# Side-chain swaps in a minibinder for a Brevibacterium cupin protein

The target was the (S)-ureidoglycine aminohydrolase cupin domain-containing protein from Brevibacterium.

Target sequence: MSATEPIDTHEFPLDHEPVENWQRLEPAASAQEDSPTDRTLSETTTAFAELGTIAGAEYGLWEMSAGTMRDVEGDEVFLVISGTGRIEFDEPSRTDIELAPGSLVRLEEGMKTRWYTDDAPLRKLFIAPGEDGRVAPSPASDGQRALRQDS

Starting binder: MEKAKKLAEILASKGLSPSESRAAKKEAVKVLGEETPDYSLDEQRDMAAEILALFNEVHREYMRRQAQ

Computed backbone of the complex, before any changes:
Amino acid sequence: MSATEPIDTHEFPLDHEPVENWQRLEPAASAQEDSPTDRTLSETTTAFAELGTIAGAEYGLWEMSAGTMRDVEGDEVFLVISGTGRIEFDEPSRTDIELAPGSLVRLEEGMKTRWYTDDAPLRKLFIAPGEDGRVAPSPASDGQRALRQDS
Amino acid sequence: MEKAKKLAEILASKGLSPSESRAAKKEAVKVLGEETPDYSLDEQRDMAAEILALFNEVHREYMRRQAQ
Repeated sequence: MSATEPIDTHEFPLDHEPVENWQRLEPAASAQEDSPTDRTLSETTTAFAELGTIAGAEYGLWEMSAGTMRDVEGDEVFLVISGTGRIEFDEPSRTDIELAPGSLVRLEEGMKTRWYTDDAPLRKLFIAPGEDGRVAPSPASDGQRALRQDS
Repeated sequence: MEKAKKLAEILASKGLSPSESRAAKKEAVKVLGEETPDYSLDEQRDMAAEILALFNEVHREYMRRQAQ
């Protein structure tokens, strides 16, 4: 068995990519008409790395550059590693959450959110469950027996 | 045309790890963005939510059946 080497979550290299167009708060064309020398305005980017799984749940790192975005969330828990910002909830409506290193947040599948990351990138460690977490009762009981059990 | 919905159903109807599921959802929503360039950003997010909900529903049912 190979040795398990710890991961430095602060320094782990992440490759950023621009958010999808639907994730912008403002249309990209509108933002790019501010100035000919405006280098497309520090466009919001995100980065993602899967670090592993545990009991079917995925855990990994996600990072958002300084900026804004909208998103539709999956079921997860996350811990902010670095950076500050906030989350606004459009649906269902919830109290804004201020984000800082150490913030532990639970997001639910289907939440429509807006993220605001301050001057430094916001990095989070997330844990997201697998899709089979809510299994209907089996014919015999709730025990998981055999490879494929009918519920 | 609802290419993104069809793709979501196809991609969700197979065994996927959590990370594969995340990637498949991203692919389906990307196709949605390519199909709907004239929609407002609010409309696109609502449609993305719809695609993601469909994906999750189909995938849960697939995984439930496979556990049978």

All structures and binding effects described here were computed rather than measured.

## 1. Pro18 to Val and Arg60 to Tyr

Swapping Pro18 to Val and Arg60 to Tyr compromised predicted affinity. In the starting binder, Pro18 had rested against the target's Glu58, and Arg60 had formed a salt bridge with its Glu109. The variant could not be placed reliably, and neither swap could be blamed individually.

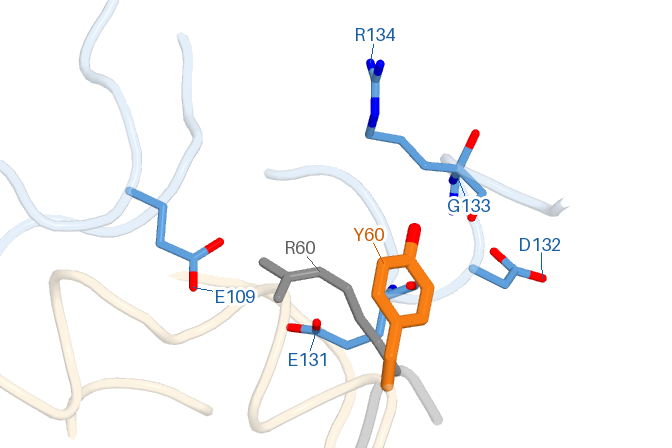
Arg60 to Tyr, overlaid on the earlier pose, with the old side chain gray, the new one orange, and target residues including Glu109 and Arg134 blue. Throughout, dashed lines are the polar contacts of just the one model drawn; the description keeps to bonds found in a majority of the models.

## 2. Asp42 to Met

The computed effect of Asp42 to Met was unfavorable for binding. The aspartate had paired with the target's Arg70, and the variant had no dependable pose. Uncharged methionine cannot make that salt bridge, which probably explained the loss.

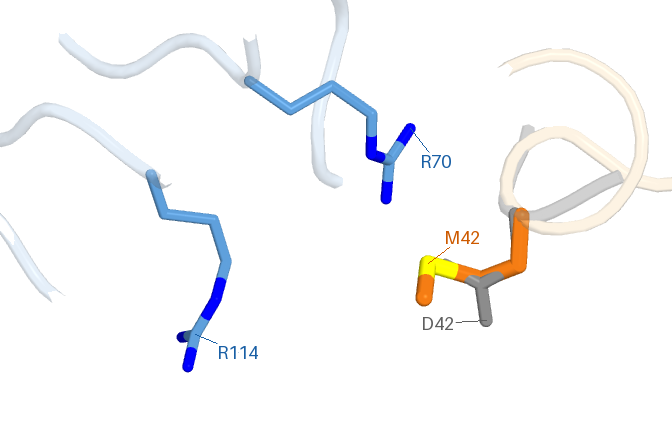
Asp42 to Met near the target's Arg70 and Arg114.

## 3. Leu52 to Ala

In this binder, Leu52 to Ala reduced predicted binding. Leucine had packed against the target's Val72, whereas alanine left the placement uncertain. A lone methyl group was probably too short to cover this hydrophobic spot.

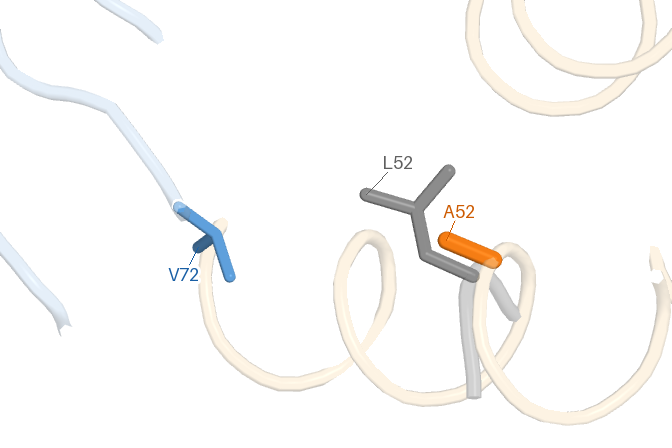
Leu52 to Ala beside the target's Val72.

## 4. Arg45 to Phe and Leu52 to Ile

When Arg45 to Phe and Leu52 to Ile were introduced, modelled binding improved. Arg45, in the binder's third helix, had made a salt bridge with the target's Asp90 and a hydrogen bond to its Thr113 backbone, but lay near the like charges of its Arg70 and Arg114. Phenylalanine gave up those polar interactions and packed against the target's Trp22, Arg70, Asp71, Val72 and Lys112, while Ile52 kept the Val72 contact.

The pose shifted, and the binder's Asp46 lost its salt bridge to the target's Lys112. This step alone could not divide the credit, and both swaps entered the running best.

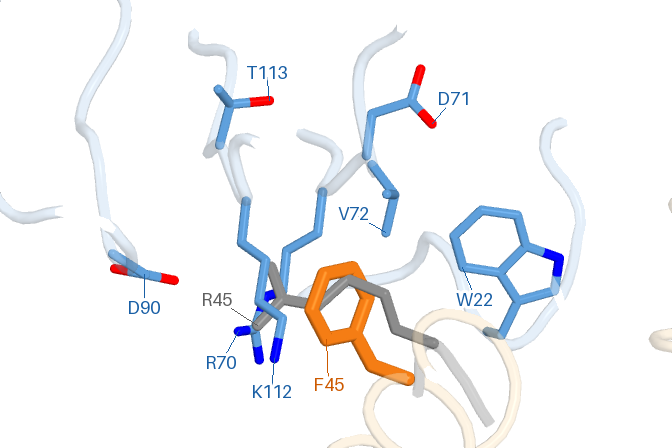
Arg45 to Phe among the target's Trp22, Arg70, Val72, Asp90 and Lys112.

## 5. Glu20 to Leu and Lys26 to Arg

With Glu20 to Leu and Lys26 to Arg, predicted affinity was severely compromised. Neither second-helix residue had touched the target consistently in the running best, and the variant yielded no trustworthy pose. The contacts offered no explanation.

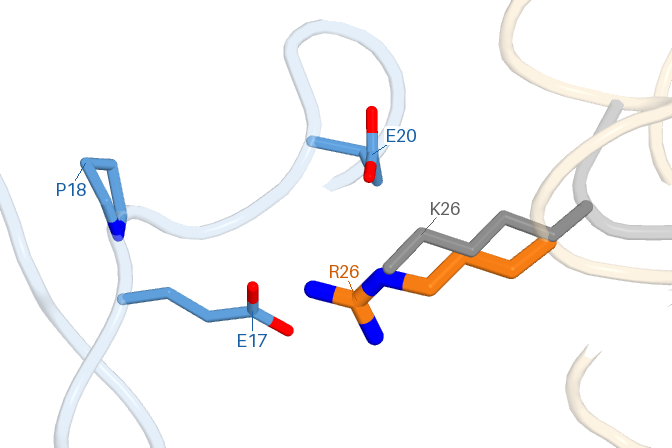
Lys26 to Arg, overlaid on the earlier pose, near the target's Glu17, Pro18 and Glu20.

## 6. Leu41 to Asp

Leu41 to Asp was predicted to be unfavorable for binding. Leucine had lain against the target's Asn21, Arg24, Glu26 and Pro27. Aspartate touched the target's Asn21 and Trp22 and made a backbone hydrogen bond to its Arg70. Lost nonpolar coverage and a negative charge brought toward the target's Glu26 were plausible causes.

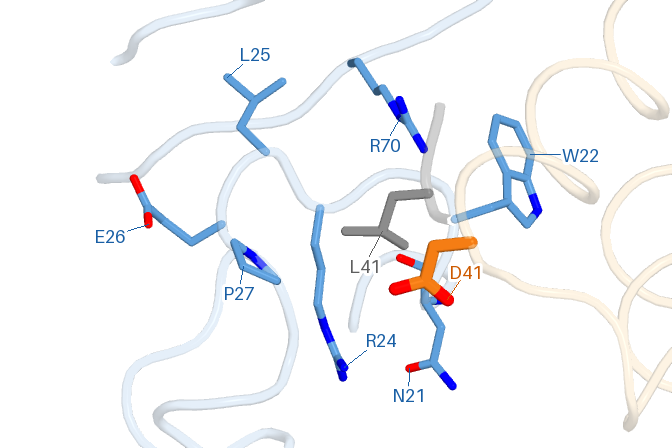
Leu41 to Asp near the target's Asn21, Trp22, Arg24, Glu26, Pro27 and Arg70.

## 7. Val29 to Leu

Val29 to Leu boosted this binder's predicted binding. Valine, in the second helix, had only grazed the target's Trp22. Leucine packed against it, as did the binder's Leu32 in the adjusted pose. The longer hydrophobic side chain apparently covered the indole ring better, and it joined the running best.

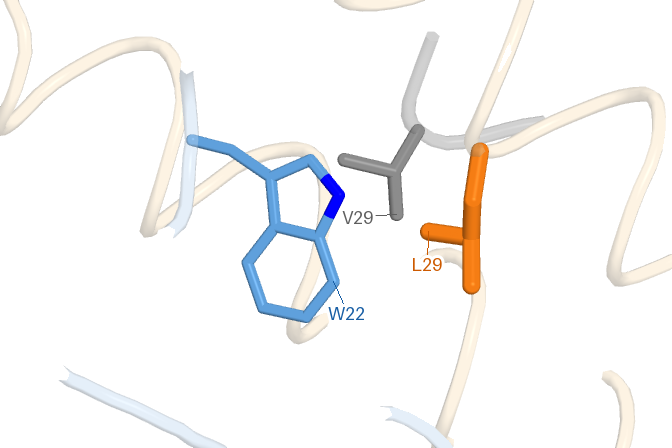
Val29 to Leu beside the target's Trp22.

## 8. Arg22 to Ser and Ile52 to Asn

Once Arg22 to Ser and Ile52 to Asn were introduced, computed binding weakened. Serine replaced a salt bridge to the target's Glu131 with a hydrogen bond. Asparagine still touched the target's Val72 and added a hydrogen bond to its Glu109. Placing a polar amide against valine may have been costly, although the swaps were not separated.

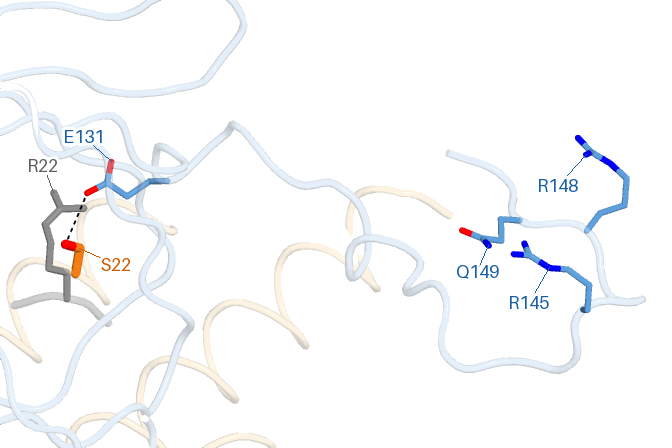
Arg22 to Ser near the target's Glu131, Arg145 and Arg148.

## 9. Phe45 to Arg

Predicted affinity fell sharply with Phe45 to Arg. Arginine recovered its bonds to the target's Asp90 and Thr113, but lost the packing on Asp71 and Lys112 and again sat near the positive Arg70. This reversal isolated the value of Phe45: a neutral ring seemed to suit the site far better than a charge, even one with a partner.

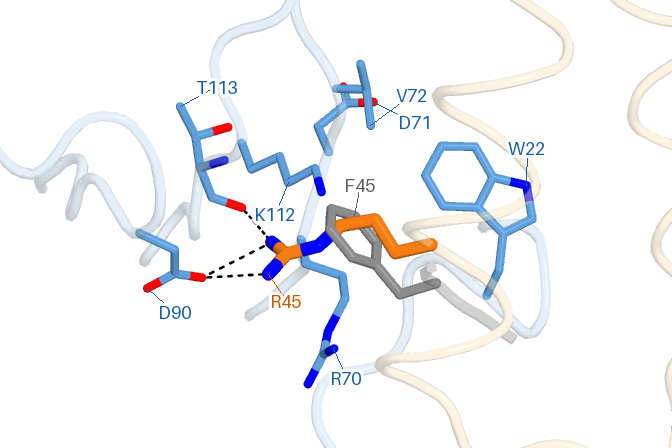
Phe45 to Arg among the target's Trp22, Arg70, Val72, Asp90 and Thr113.

## 10. Ile52 to Val

The modelled effect of Ile52 to Val was unfavorable. Both residues touched the target's Val72, but the pose shifted and the binder's Arg22 changed partners. As with alanine, a smaller side chain probably filled the space less well.

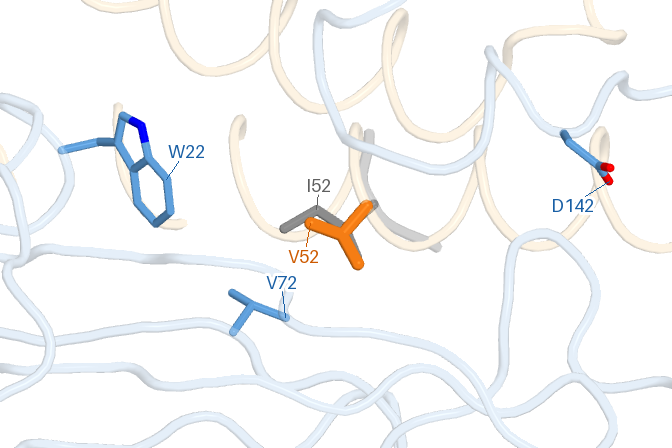
Ile52 to Val near the target's Trp22 and Val72.

## 11. Leu29 to His and Asp42 to Pro

Together, Leu29 to His and Asp42 to Pro greatly reduced predicted binding. The original residues had covered the target's Trp22 and paired with its Arg70, respectively, and no reliable pose remained. Histidine is more polar than leucine, and proline lacks a charge and can disturb a helix, so either might have contributed.

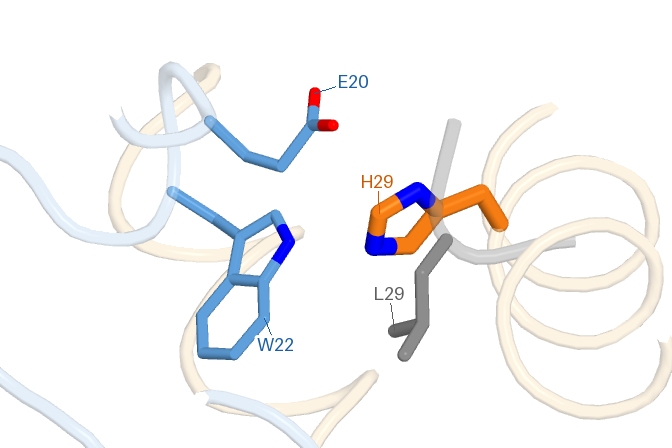
Leu29 to His, overlaid on the earlier pose, near the target's Glu20 and Trp22.

## 12. Ala48 to Met

When Ala48 to Met was introduced, predicted binding weakened. Methionine touched the target's Trp22 as alanine had, but the binder moved and its Leu32 lost contact with that ring. There was probably little room for a larger side chain.

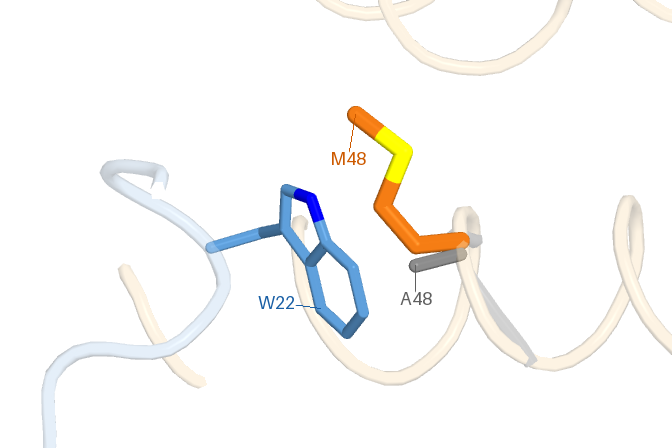
Ala48 to Met beside the target's Trp22.

## 13. Arg22 to Val

Predicted affinity was essentially unaltered by Arg22 to Val. Arginine had formed a salt bridge with the target's Glu131 while lying near its positive Arg145, whereas valine merely brushed Glu131. The attraction and repulsion may have roughly cancelled. Valine was not kept.

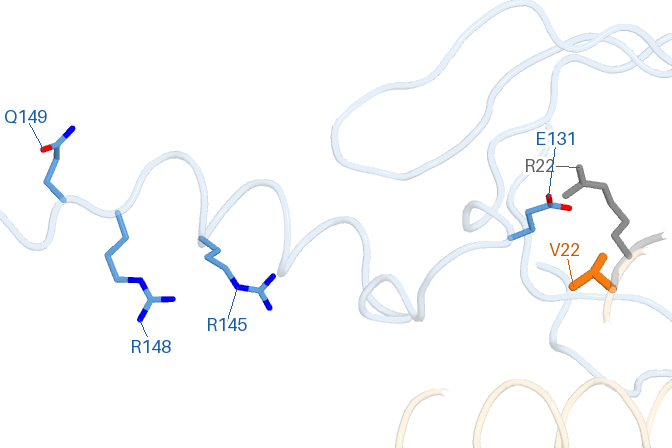
Arg22 to Val near the target's Glu131 and Arg145.

## 14. Leu29 to Asp

Leu29 to Asp was computed to be strongly unfavorable. Aspartate still touched the target's Trp22 and gained a hydrogen bond to its Asn21 backbone, but sat close to its negative Glu20. Charge repulsion and poorer hydrophobic cover of the ring probably outweighed the new bond.

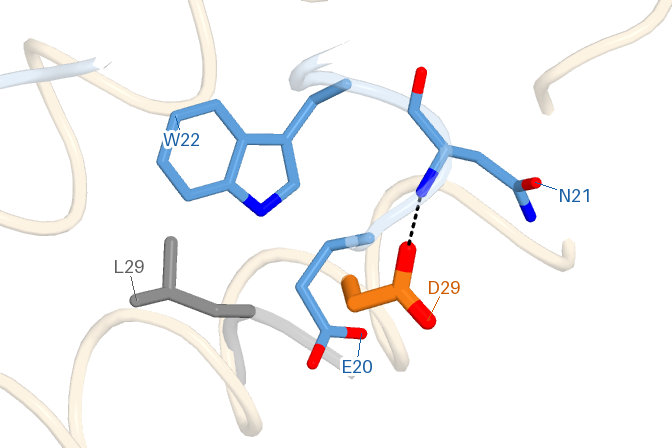
Leu29 to Asp near the target's Glu20, Asn21 and Trp22.

## 15. Arg22 to Tyr

In this binder, Arg22 to Tyr did not appreciably alter predicted binding. The salt bridge to the target's Glu131 gave way to glancing contacts with its Arg148 and Asp150. Like valine, tyrosine suggested a tolerant position, and the running best stayed the same.

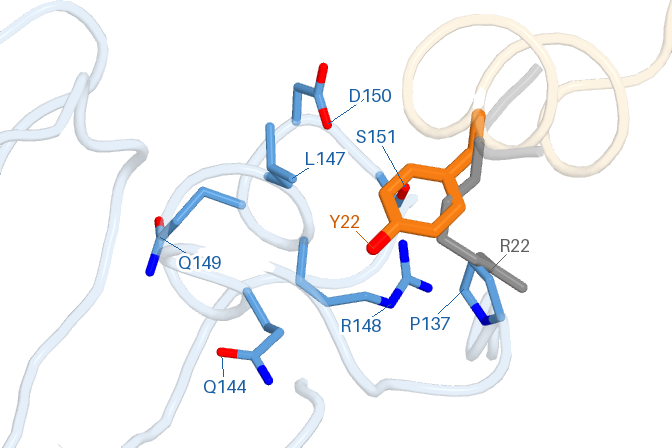
Arg22 to Tyr near the target's Arg148 and Asp150.

## 16. Ala48 to Gln

With Ala48 to Gln introduced, modelled binding weakened greatly. Glutamine added a hydrogen bond to the target's Trp22, but the binder's Leu29 and Leu32 both lost their packing on it. As with methionine, the added bulk seemed to displace useful neighbors, and polarity may have increased the cost.

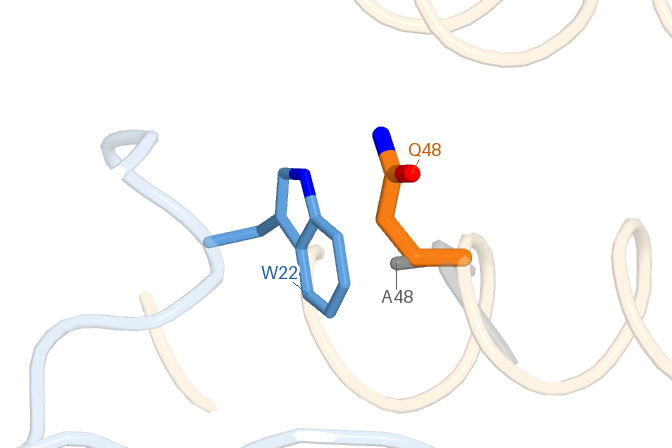
Ala48 to Gln beside the target's Trp22.

## 17. Arg60 to Glu

Arg60 to Glu left predicted affinity about the same. The salt bridge to the target's Glu109 was exchanged for one to its Arg134 as the pose shifted. Either charge could apparently find a partner here, and arginine was retained.

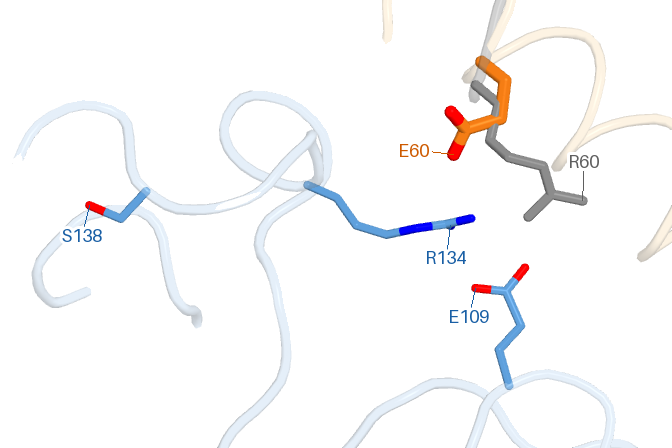
Arg60 to Glu near the target's Glu109 and Arg134.

## 18. Met63 to Val

The computed effect of Met63 to Val was neutral. Methionine had scarcely reached the target's Gly133, while valine packed against it. This small contact seemed to add little, and the swap was not carried forward.

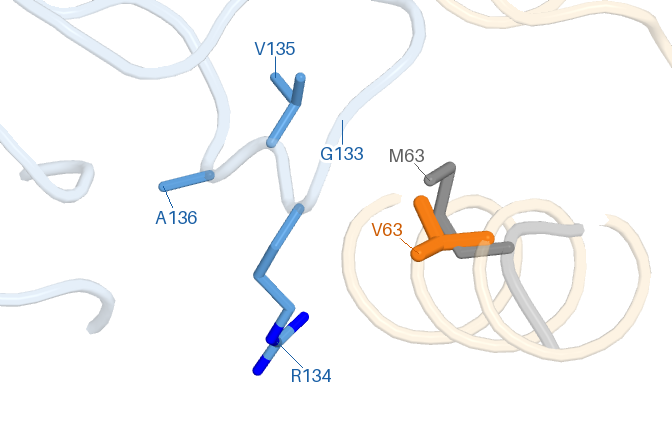
Met63 to Val near the target's Gly133 and Arg134.

## 19. Pro37 to Lys

Pro37 to Lys boosted predicted binding and entered the running best. Neither residue at this binder loop position made a lasting target contact. In the shifted pose, the binder's Pro18 met the target's Glu58, and the binder's Arg22 left the target's Glu131 for its Phe48 and Glu58. The binder's Leu32 also came off the target's Trp22. An indirect effect through loop flexibility or overall charge was possible, but the contacts did not establish a cause.

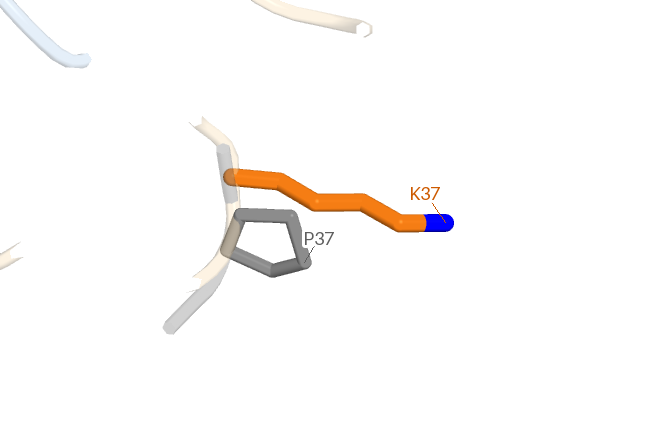
Pro37 to Lys, with no target residue close enough to be drawn.

## The final design and what the target favored

The best design overall carried Val29 to Leu, Pro37 to Lys, Arg45 to Phe and Leu52 to Ile. It had a confidently modelled interface and was predicted to bind far better than the starting binder.

Final binder: MEKAKKLAEILASKGLSPSESRAAKKEALKVLGEETKDYSLDEQFDMAAEIIALFNEVHREYMRRQAQ

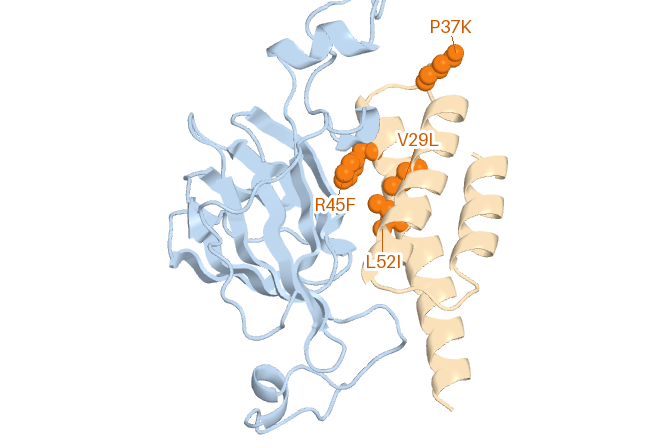
The final complex, with the target pale blue, the binder pale orange and the changed side chains as orange spheres.

The predictions favored hydrophobic packing around the target's Trp22 and Val72. On the binder, that meant phenylalanine at 45, leucine at 29, a side chain as large as isoleucine at 52, and a small alanine at 48. Beside this core, they favored the binder's Leu41 against the target's Arg24, Glu26 and Pro27, and its Asp42 paired with the target's Arg70. Lysine was preferred to proline at binder position 37 for unclear reasons, while positions 22, 60 and 63 tolerated the single swaps tried.

The predictions argued against aspartate at binder positions 29 and 41, arginine at 45, extra bulk at 48, a smaller residue at 52, and removing the charge at 42. New hydrogen bonds and salt bridges repeatedly failed to make up for disturbed packing around the target's Trp22.